# A helical minibinder against a Nitrospirota globin

A tryptophan, grouped with two tyrosines and a histidine, gave an aromatic character to this largely helical site on a globin domain-containing protein from Nitrospirota. All structures and binding effects described here were computed, and none was measured.

Target sequence: MPIRDVIASYGRCCVHPAFFDRFYEIFLASDPVIRPMFARTNFAKQKALLREGVSMLLMHLEGKPVGTACLDRIAETHSPKRMNVTARLYELWITSLVKTIKEFDGECTPEVEAEWRRALHAGVHYLMMQGVKAA

Starting binder, 74 residues in two helices with terminal loops: SFPRNELPGETDEEKDERDFRIMKIMKPLLKIILKLIEEYKKAKKKDKKRYKKIIGKLIKIYLKLMDMTIDIAF

Modelled complex:
């Protein structure tokens, strides 16, 4: 089950306290547009929100209703009327997250990486489609 | 920068402190919801309606707490 390999990979990453720190280091450096977006951010809080957001995305892809319900709320707040999180921003997010996963998951084979990319793109596709409906 | 959903007159620090307190409630609530979902899958047909109703109510509470803390999820 490919989603189970991704969930296992995520578990291996999350045992490292530095995982989310490294993600934001990579993400904030990925494009000069990013850092100003987080100017008022408390990163201790933001790391917790990211951890839960990825968990919700993975639970949604597993078919768990609580994951889907949370993604619907995220889609609404990130929609064009609200935060207006663009396809470009999501792609930078996916790329940065995959780079971080490859640094922290010693069992991240090319196959596991491909499954991560599929999962993240599927979750982002859902978020963007639901964001359009919320507009 | 992203909107922060703060209350009138609330500082960034006060918002963050309120969010952390709410998130401390959300974490065990999510664990309970997930446990009940697993029990629902195993439940006899006669009990599934009751599980679904309880799970639905808890998800609604979880979403209300999420709305109070909502910020960018990246």
């Amino acid at each position: 089950m490919p989603i189970r390999d991704v969930i296992a990979s995520y578990g291996r990453c999350c045992v490292h306290p530095a995982f989310f720190d490294r993600f934001y280091e990579i993400f904030l450096a990925s494009d000069p547009v990013i850092r100003p977006m987080f100017a008022r951010t408390n990163f201790a809080k933001q790391k917790a929100l990211l951890r839960e957001g990825v968990s919700m995305l993975l639970m949604h892809l597993e078919g768990k209703p609580v994951g889907t319900a949370c993604l619907d709320r995220i889609a609404e707040t990130h929609s064009p009327k609200r935060m207006n999180v663009t396809a470009r921003l999501y792609e930078l997010w996916i790329t940065s997250l995959v780079k971080t996963i490859k640094e922290f998951d010693g069992e991240c084979t090319p196959e596991v990486e491909a499954e991560w990319r599929r999962a993240l793109h599927a979750g982002v596709h859902y978020l963007m489609m639901q964001g359009v409906k919320a507009a | 920068s992203f909107p922060r959903n703060e209350l009138p007159g609330e500082t960034d620090e006060e918002k963050d402190e309120r969010d952390f307190r709410i998130m401390k409630i959300m974490k065990p609530l999510l664990k309970i919801i997930l446990k009940l979902i697993e029990e629902y899958k195993k439940a006899k047909k006669k009990d599934k309606k009751r599980y679904k109703k309880i799970i639905g109510k808890l998800i609604k509470i979880y979403l209300k707490l999420m709305d109070m803390t909502i910020d960018i999820a990246f």

## Valine in place of Ser1 and Phe20

Binder Ser1 lay against target Arg40, and Phe20, in the first helix, against target Ala44 and Lys45. Introduced into the binder, the two valines gave a lower predicted affinity. Val1 still reached Arg40, but Val20 made no lasting contact. Lost packing or valine's poor fit to helices may have contributed.

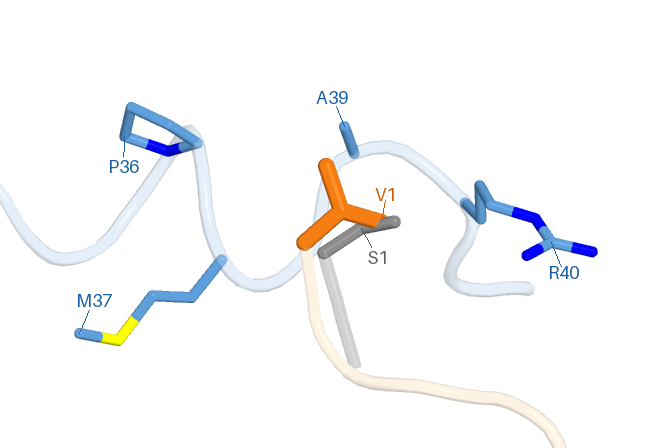
Valine in place of Ser1 near target Met37, Ala39 and Arg40, with the old side chain gray, the new one orange and target residues blue. The close-ups each come from a single predicted structure, whose polar contacts are dashed; the description keeps to bonds found in a majority of the models.

## Tryptophan in place of Asp12, glutamate in place of Ala73

Binder Asp12 formed a salt bridge with target Arg40, while Ala73, in the C-terminal tail, touched target Ile74 and hydrogen-bonded through its backbone to His78. Taken together, the mutations appeared to strongly disfavor predicted binding. Both new residues kept only packing contacts, and binder Phe2 lost its backbone bond to target Met37. A carboxylate beside nonpolar Ile74 was plausibly costly.

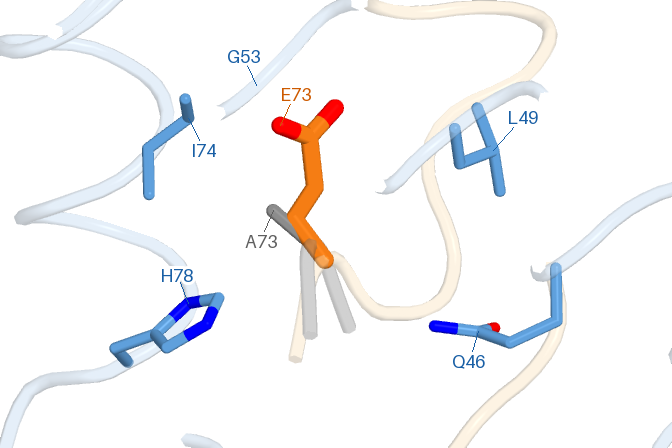
Glutamate in place of Ala73, with target Leu49, Ile74 and His78.

## Methionine in place of Ser1, lysine in place of Leu34

Binder Ser1 contacted target Arg40, and Leu34 met target Met59. Engineered into the best design so far, these mutations loosened modelled binding. Met1 found no stable partner, while Lys34 stayed against Met59, perhaps an unsuitable neighbor for a charge.

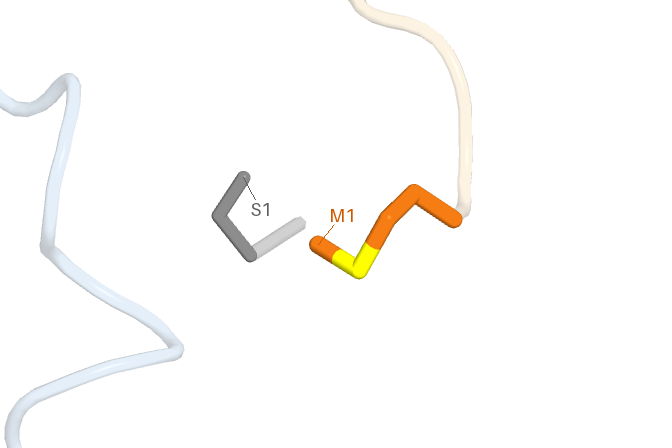
Methionine in place of Ser1, with the old binder overlaid on the new pose and no target residue near enough to draw.

## Asparagine in place of Asp19, serine in place of Asp67

Binder Asp19 and Asp67, one on each helix, formed salt bridges with target Lys45 and Arg73, respectively. So mutated, the binder was predicted to bind far less readily. No reliable pose emerged, suggesting that at least one of these charge pairs mattered.

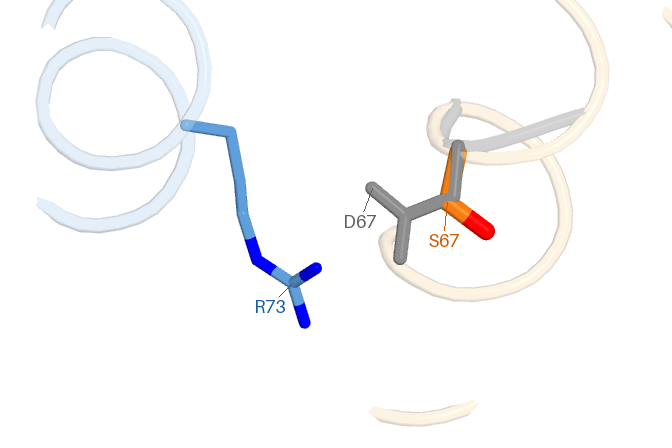
Serine in place of Asp67 beside target Arg73, with the variant overlaid on the earlier pose.

## Lysine in place of Arg4, glutamine in place of Met23

Binder Arg4 hydrogen-bonded to the backbone of target Arg40, and Met23 rested on target Lys45, Ala48 and Leu49. This variant's predicted affinity was compromised. Lys4 reproduced the arginine's contacts, whereas Gln23 only grazed its neighbors, making lost hydrophobic packing the likelier cause.

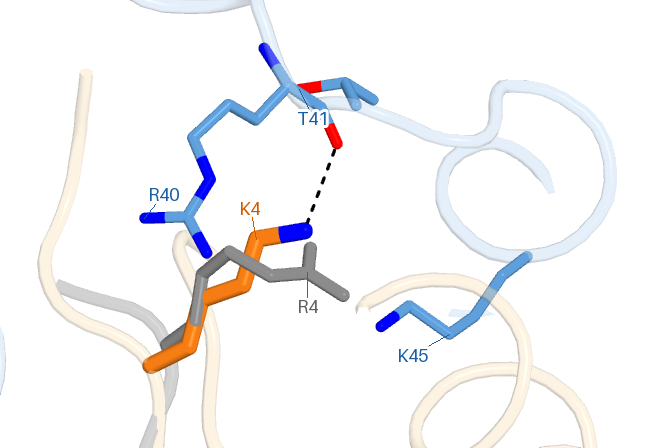
Lysine in place of Arg4, with target Arg40, Thr41 and Lys45.

## Valine in place of Leu63, methionine in place of Ile70

Binder Leu63, in the second helix, contacted target Ala69, Cys70 and Arg73, and Ile70 touched target Thr77. The pair appeared to favor computed binding, and both were carried forward. Val63 retained Ala69 and Arg73, and Met70 retained Thr77. Binder Leu34 and Ile59 newly reached target Lys64 and Pro65, so the helices may have settled differently.

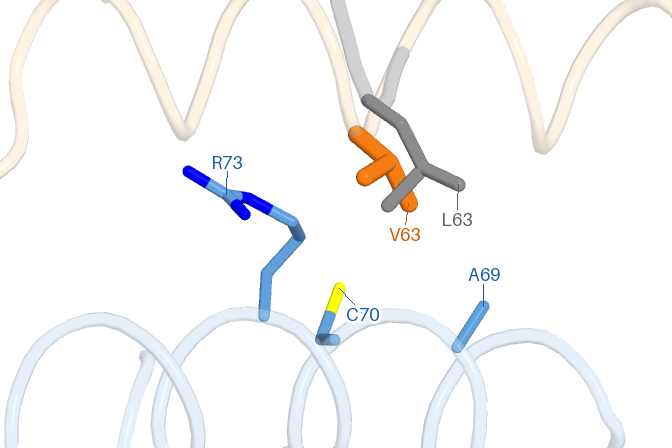
Valine in place of Leu63, with target Ala69, Cys70 and Arg73.

## Glutamate in place of Ile37, glycine in place of Asp67

Binder Ile37, in the first helix, had no consistent target contact, while Asp67 paired with target Arg73. The mutations tightened predicted binding, and both were kept. Glu37 lay against target Pro65 and hydrogen-bonded to the Val66 backbone, and binder Glu38 gained a salt bridge to target Lys64. These gains probably outweighed the lost Arg73 bridge. Since Asp67 could be spared here, the earlier loss of pose more likely reflected asparagine in place of Asp19.

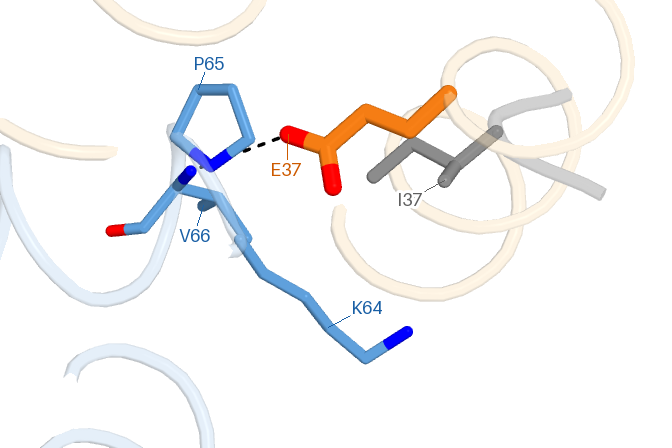
Glutamate in place of Ile37, with target Lys64, Pro65 and Val66.

## Glutamine in place of Glu37, arginine in place of Phe74

Binder Glu37 engaged target Pro65 and Val66, and the terminal Phe74 sat among target Phe27, His78, Val85, Leu89, Tyr90 and Trp93. With these mutations, the binder was expected to bind much less readily. The pose became uncertain, plausibly because this mostly hydrophobic pocket could not accommodate a charge, although Gln37 may have contributed.

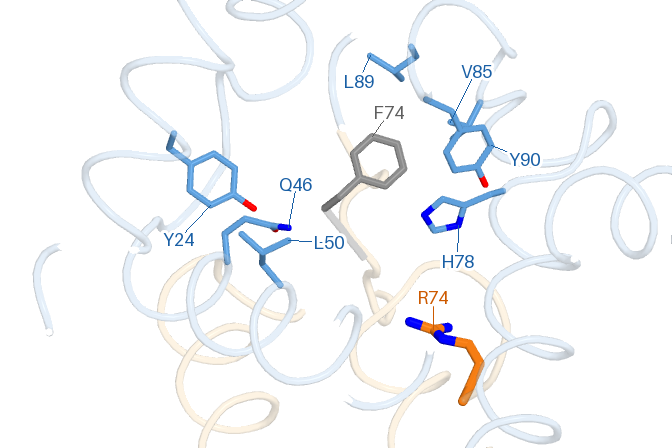
Arginine in place of Phe74 near target Tyr24, His78, Leu89 and Tyr90, with the variant overlaid on the earlier pose.

## Valine in place of Asp16, isoleucine in place of Ala73

Binder Asp16 bonded to target Asn42 and Lys45, and Ala73 contacted target Ile74 and His78. Predicted affinity was conserved, and neither mutation was adopted. Val16 lost its polar bonds, while Ile73 kept the His78 backbone bond and extended to target Leu49. Added packing may have offset the losses.

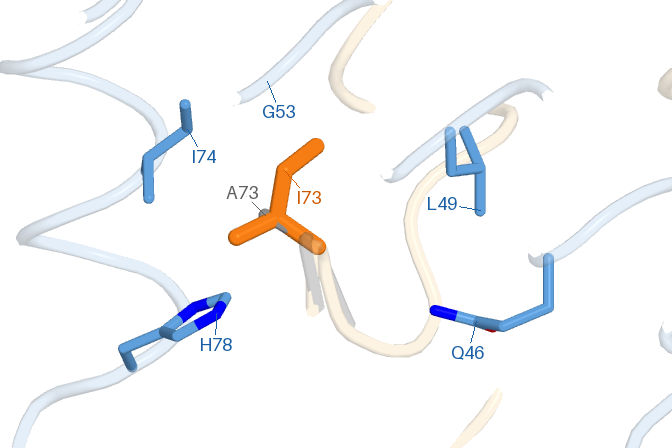
Isoleucine in place of Ala73, with target Leu49, Ile74 and His78.

## Tryptophan in place of Glu6, phenylalanine in place of Leu30

Binder Glu6 formed a salt bridge with target Arg40, and Leu30 nestled against target Met56 and Val66. Together, the mutations appeared to disfavor modelled binding markedly. Trp6 merely leaned on Arg40, and Phe30 exchanged Met56 for Met59, possibly because the ring was too bulky.

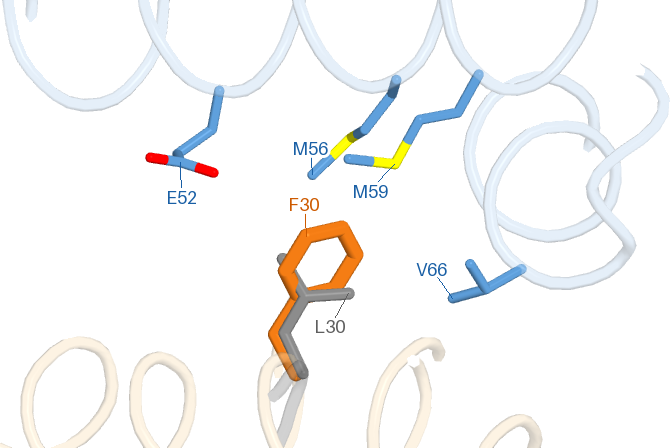
Phenylalanine in place of Leu30, with target Met56, Met59 and Val66.

## Isoleucine in place of Leu30, leucine in place of Asp71

Binder Leu30 touched target Met56 and Val66, and Asp71, in the tail, paired with target Lys45. Engineered into the best design so far, the mutations preserved predicted binding and were not retained. The similarly sized Ile30 kept both contacts, while Leu71 traded the salt bridge for seemingly equivalent packing on target Leu49 and Ile74.

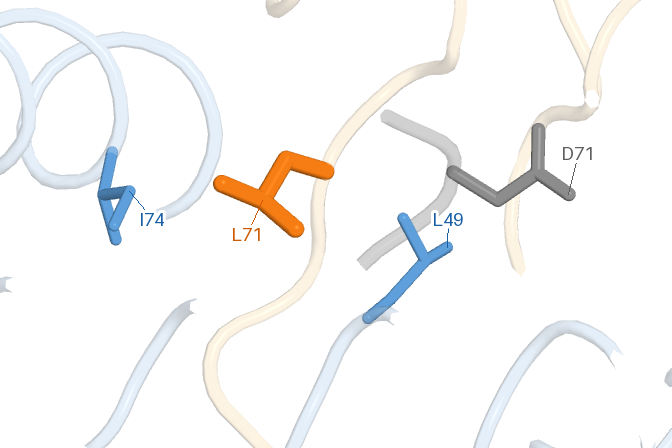
Leucine in place of Asp71 near target Leu49 and Ile74, with the old binder overlaid on the new pose.

## Isoleucine in place of Phe2, tryptophan in place of Asp12

Binder Phe2 covered target Met37, Phe38 and Met83, and Asp12 paired with target Arg40. The variant was predicted to bind about as before and was set aside. Ile2 covered the same patch without the Met37 backbone bond, and Arg40 lost its bridges to binder positions 6 and 12. Tolerance of Trp12 here implicated Glu73 in the earlier decline.

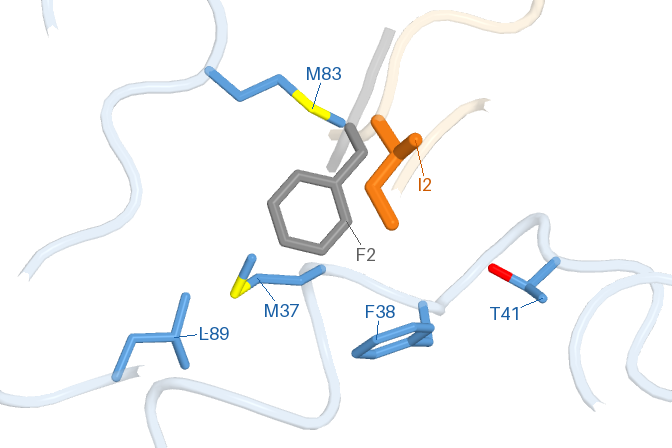
Isoleucine in place of Phe2, with target Met37, Phe38 and Met83.

## Phenylalanine in place of Leu30, lysine in place of Glu37

Binder Leu30 contacted target Met56 and Val66, and Glu37 bonded to the Val66 backbone. These mutations gave a severely compromised predicted affinity. Phe30 reached target Met56, Met59 and Val66, but binder Met23, Ile33 and Leu34 lost contacts, as though the ring propped the helix away. Lys37 lost the backbone bond and may have been repelled by target Lys64.

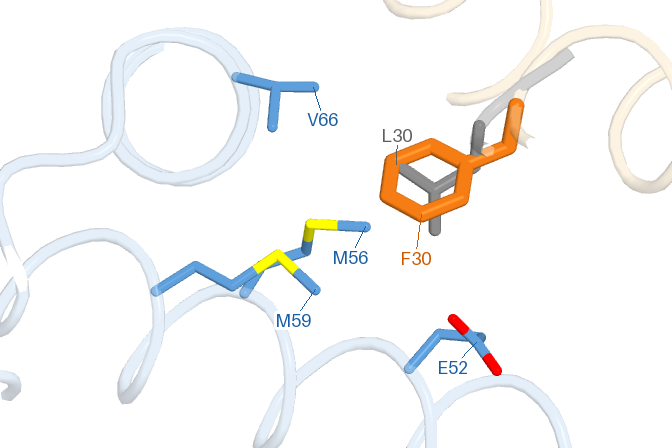
Phenylalanine in place of Leu30, beside target Glu52, Met56, Met59 and Val66.

## Asparagine in place of Glu6, threonine in place of Asp71

Binder Glu6 and Asp71 formed salt bridges with target Arg40 and Lys45, respectively. Taken together, the mutations appeared to favor computed binding, and both were carried forward. The new residues only brushed the target, although binder Met70 gained target Leu49. The contacts did not clearly explain the improvement.

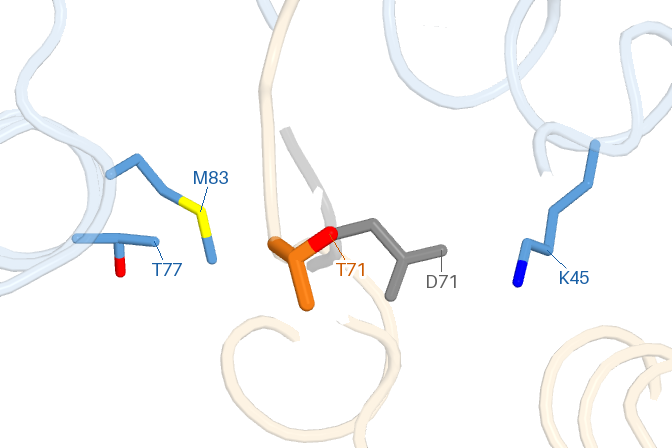
Threonine in place of Asp71, with target Lys45, Thr77 and Met83.

## Asparagine in place of Asp16, glutamate in place of Ile72

Binder Asp16 bonded to target Asn42 and Lys45, while Ile72 touched target His78 and bonded through its backbone to Gln46. The mutations loosened predicted binding. Asn16 still hydrogen-bonded to Lys45, but Glu72 left both partners for target Thr41, and binder Phe2 and Pro3 lost contacts. The new charge probably unsettled both terminal loops.

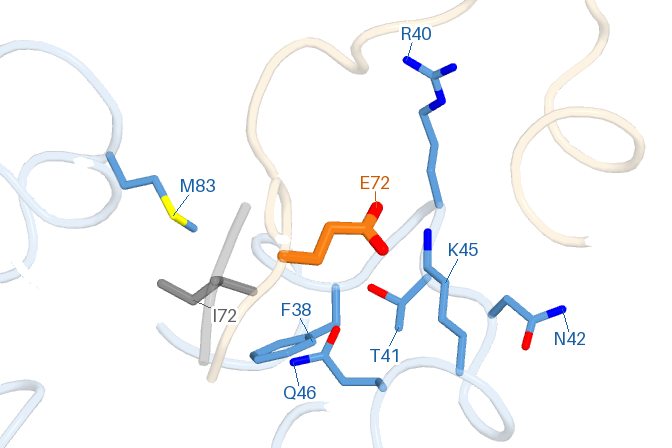
Glutamate in place of Ile72, with target Phe38, Thr41, Gln46 and Met83.

## Tryptophan in place of Asn6, histidine in place of Phe74

Binder Asn6 skimmed target Arg40, while Phe74 filled the aromatic pocket and made backbone bonds to target Tyr24 and Gln46. The resulting binder was modelled to bind far less readily. Trp6 had no steady partner, and His74 left the pocket to bond with the target Met37 backbone, displacing binder Phe2. Histidine was presumably too polar for the pocket.

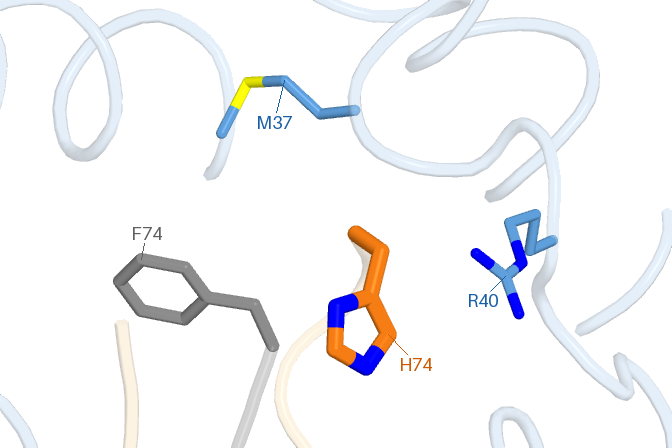
Histidine in place of Phe74 near target Met37 and Arg40, with the old binder overlaid on the new pose.

## Glutamine in place of Glu37, lysine in place of Phe74

Binder Glu37 held target Pro65 and Val66, and Phe74 occupied the pocket beside target Trp93. Introduced together, the mutations sharply reduced predicted affinity. The pose shifted and neither new residue kept a stable contact. The pocket again seemed to reject a charge, though the two effects could not be separated.

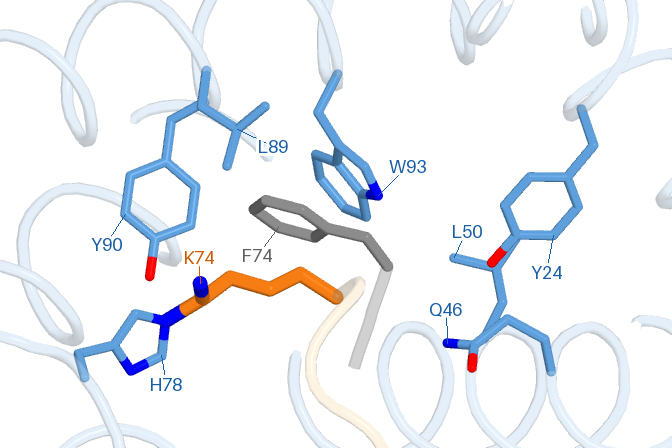
Lysine in place of Phe74, with target Tyr24, His78, Tyr90 and Trp93.

## Alanine in place of Phe20, tyrosine in place of Glu37

Binder Phe20 rested on target Ala44 and Lys45, and Glu37 engaged target Pro65 and Val66. The pair appeared binding-neutral in the predictions and was not kept. Ala20 lost its contacts, while Tyr37 packed against target Lys64 and Pro65. Either the tyrosine compensated or the Phe20 ring contributed little.

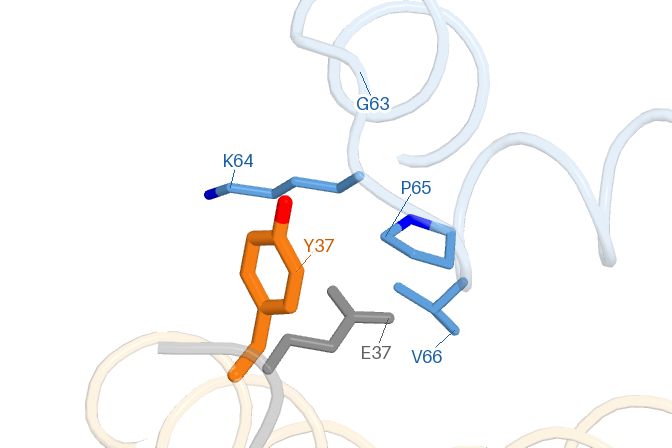
Tyrosine in place of Glu37, with target Lys64, Pro65 and Val66.

## The final design and the target's preferences

The best design overall carried Asn6, Glu37, Val63, Gly67, Met70 and Thr71. Its interface was confidently modelled, and its predicted binding far exceeded that of the starting binder.

Final sequence: SFPRNNLPGETDEEKDERDFRIMKIMKPLLKIILKLEEEYKKAKKKDKKRYKKIIGKLIKIYVKLMGMTMTIAF

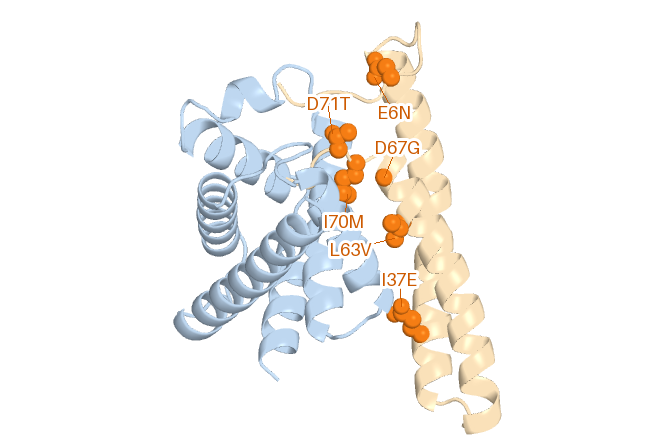
The final complex, with the target pale blue, the binder pale orange and side chains differing from the start as orange spheres.

Because mutations came in pairs, preferences at single positions remained inferences. The predictions favored phenylalanine at binder position 74, in the pocket lined by target Phe27, Tyr90 and Trp93, preceded by nonpolar residues at 72 and 73 whose backbones bonded to target Gln46 and His78. Along the first helix, they favored aspartate at 19 facing target Lys45, methionine at 23, leucine or isoleucine at 30 and leucine at 34. At 37, glutamate or perhaps tyrosine suited target Pro65 and its neighbors. Hydrophobic residues at 2, 63 and 70 completed the interface, while salt bridges from 6, 12, 16, 67 and 71 appeared expendable. The predictions argued against polar or charged residues at 74, glutamate at 72 or 73, an aromatic ring at 30, lysine at 34 or 37, and loss of the charge at 19.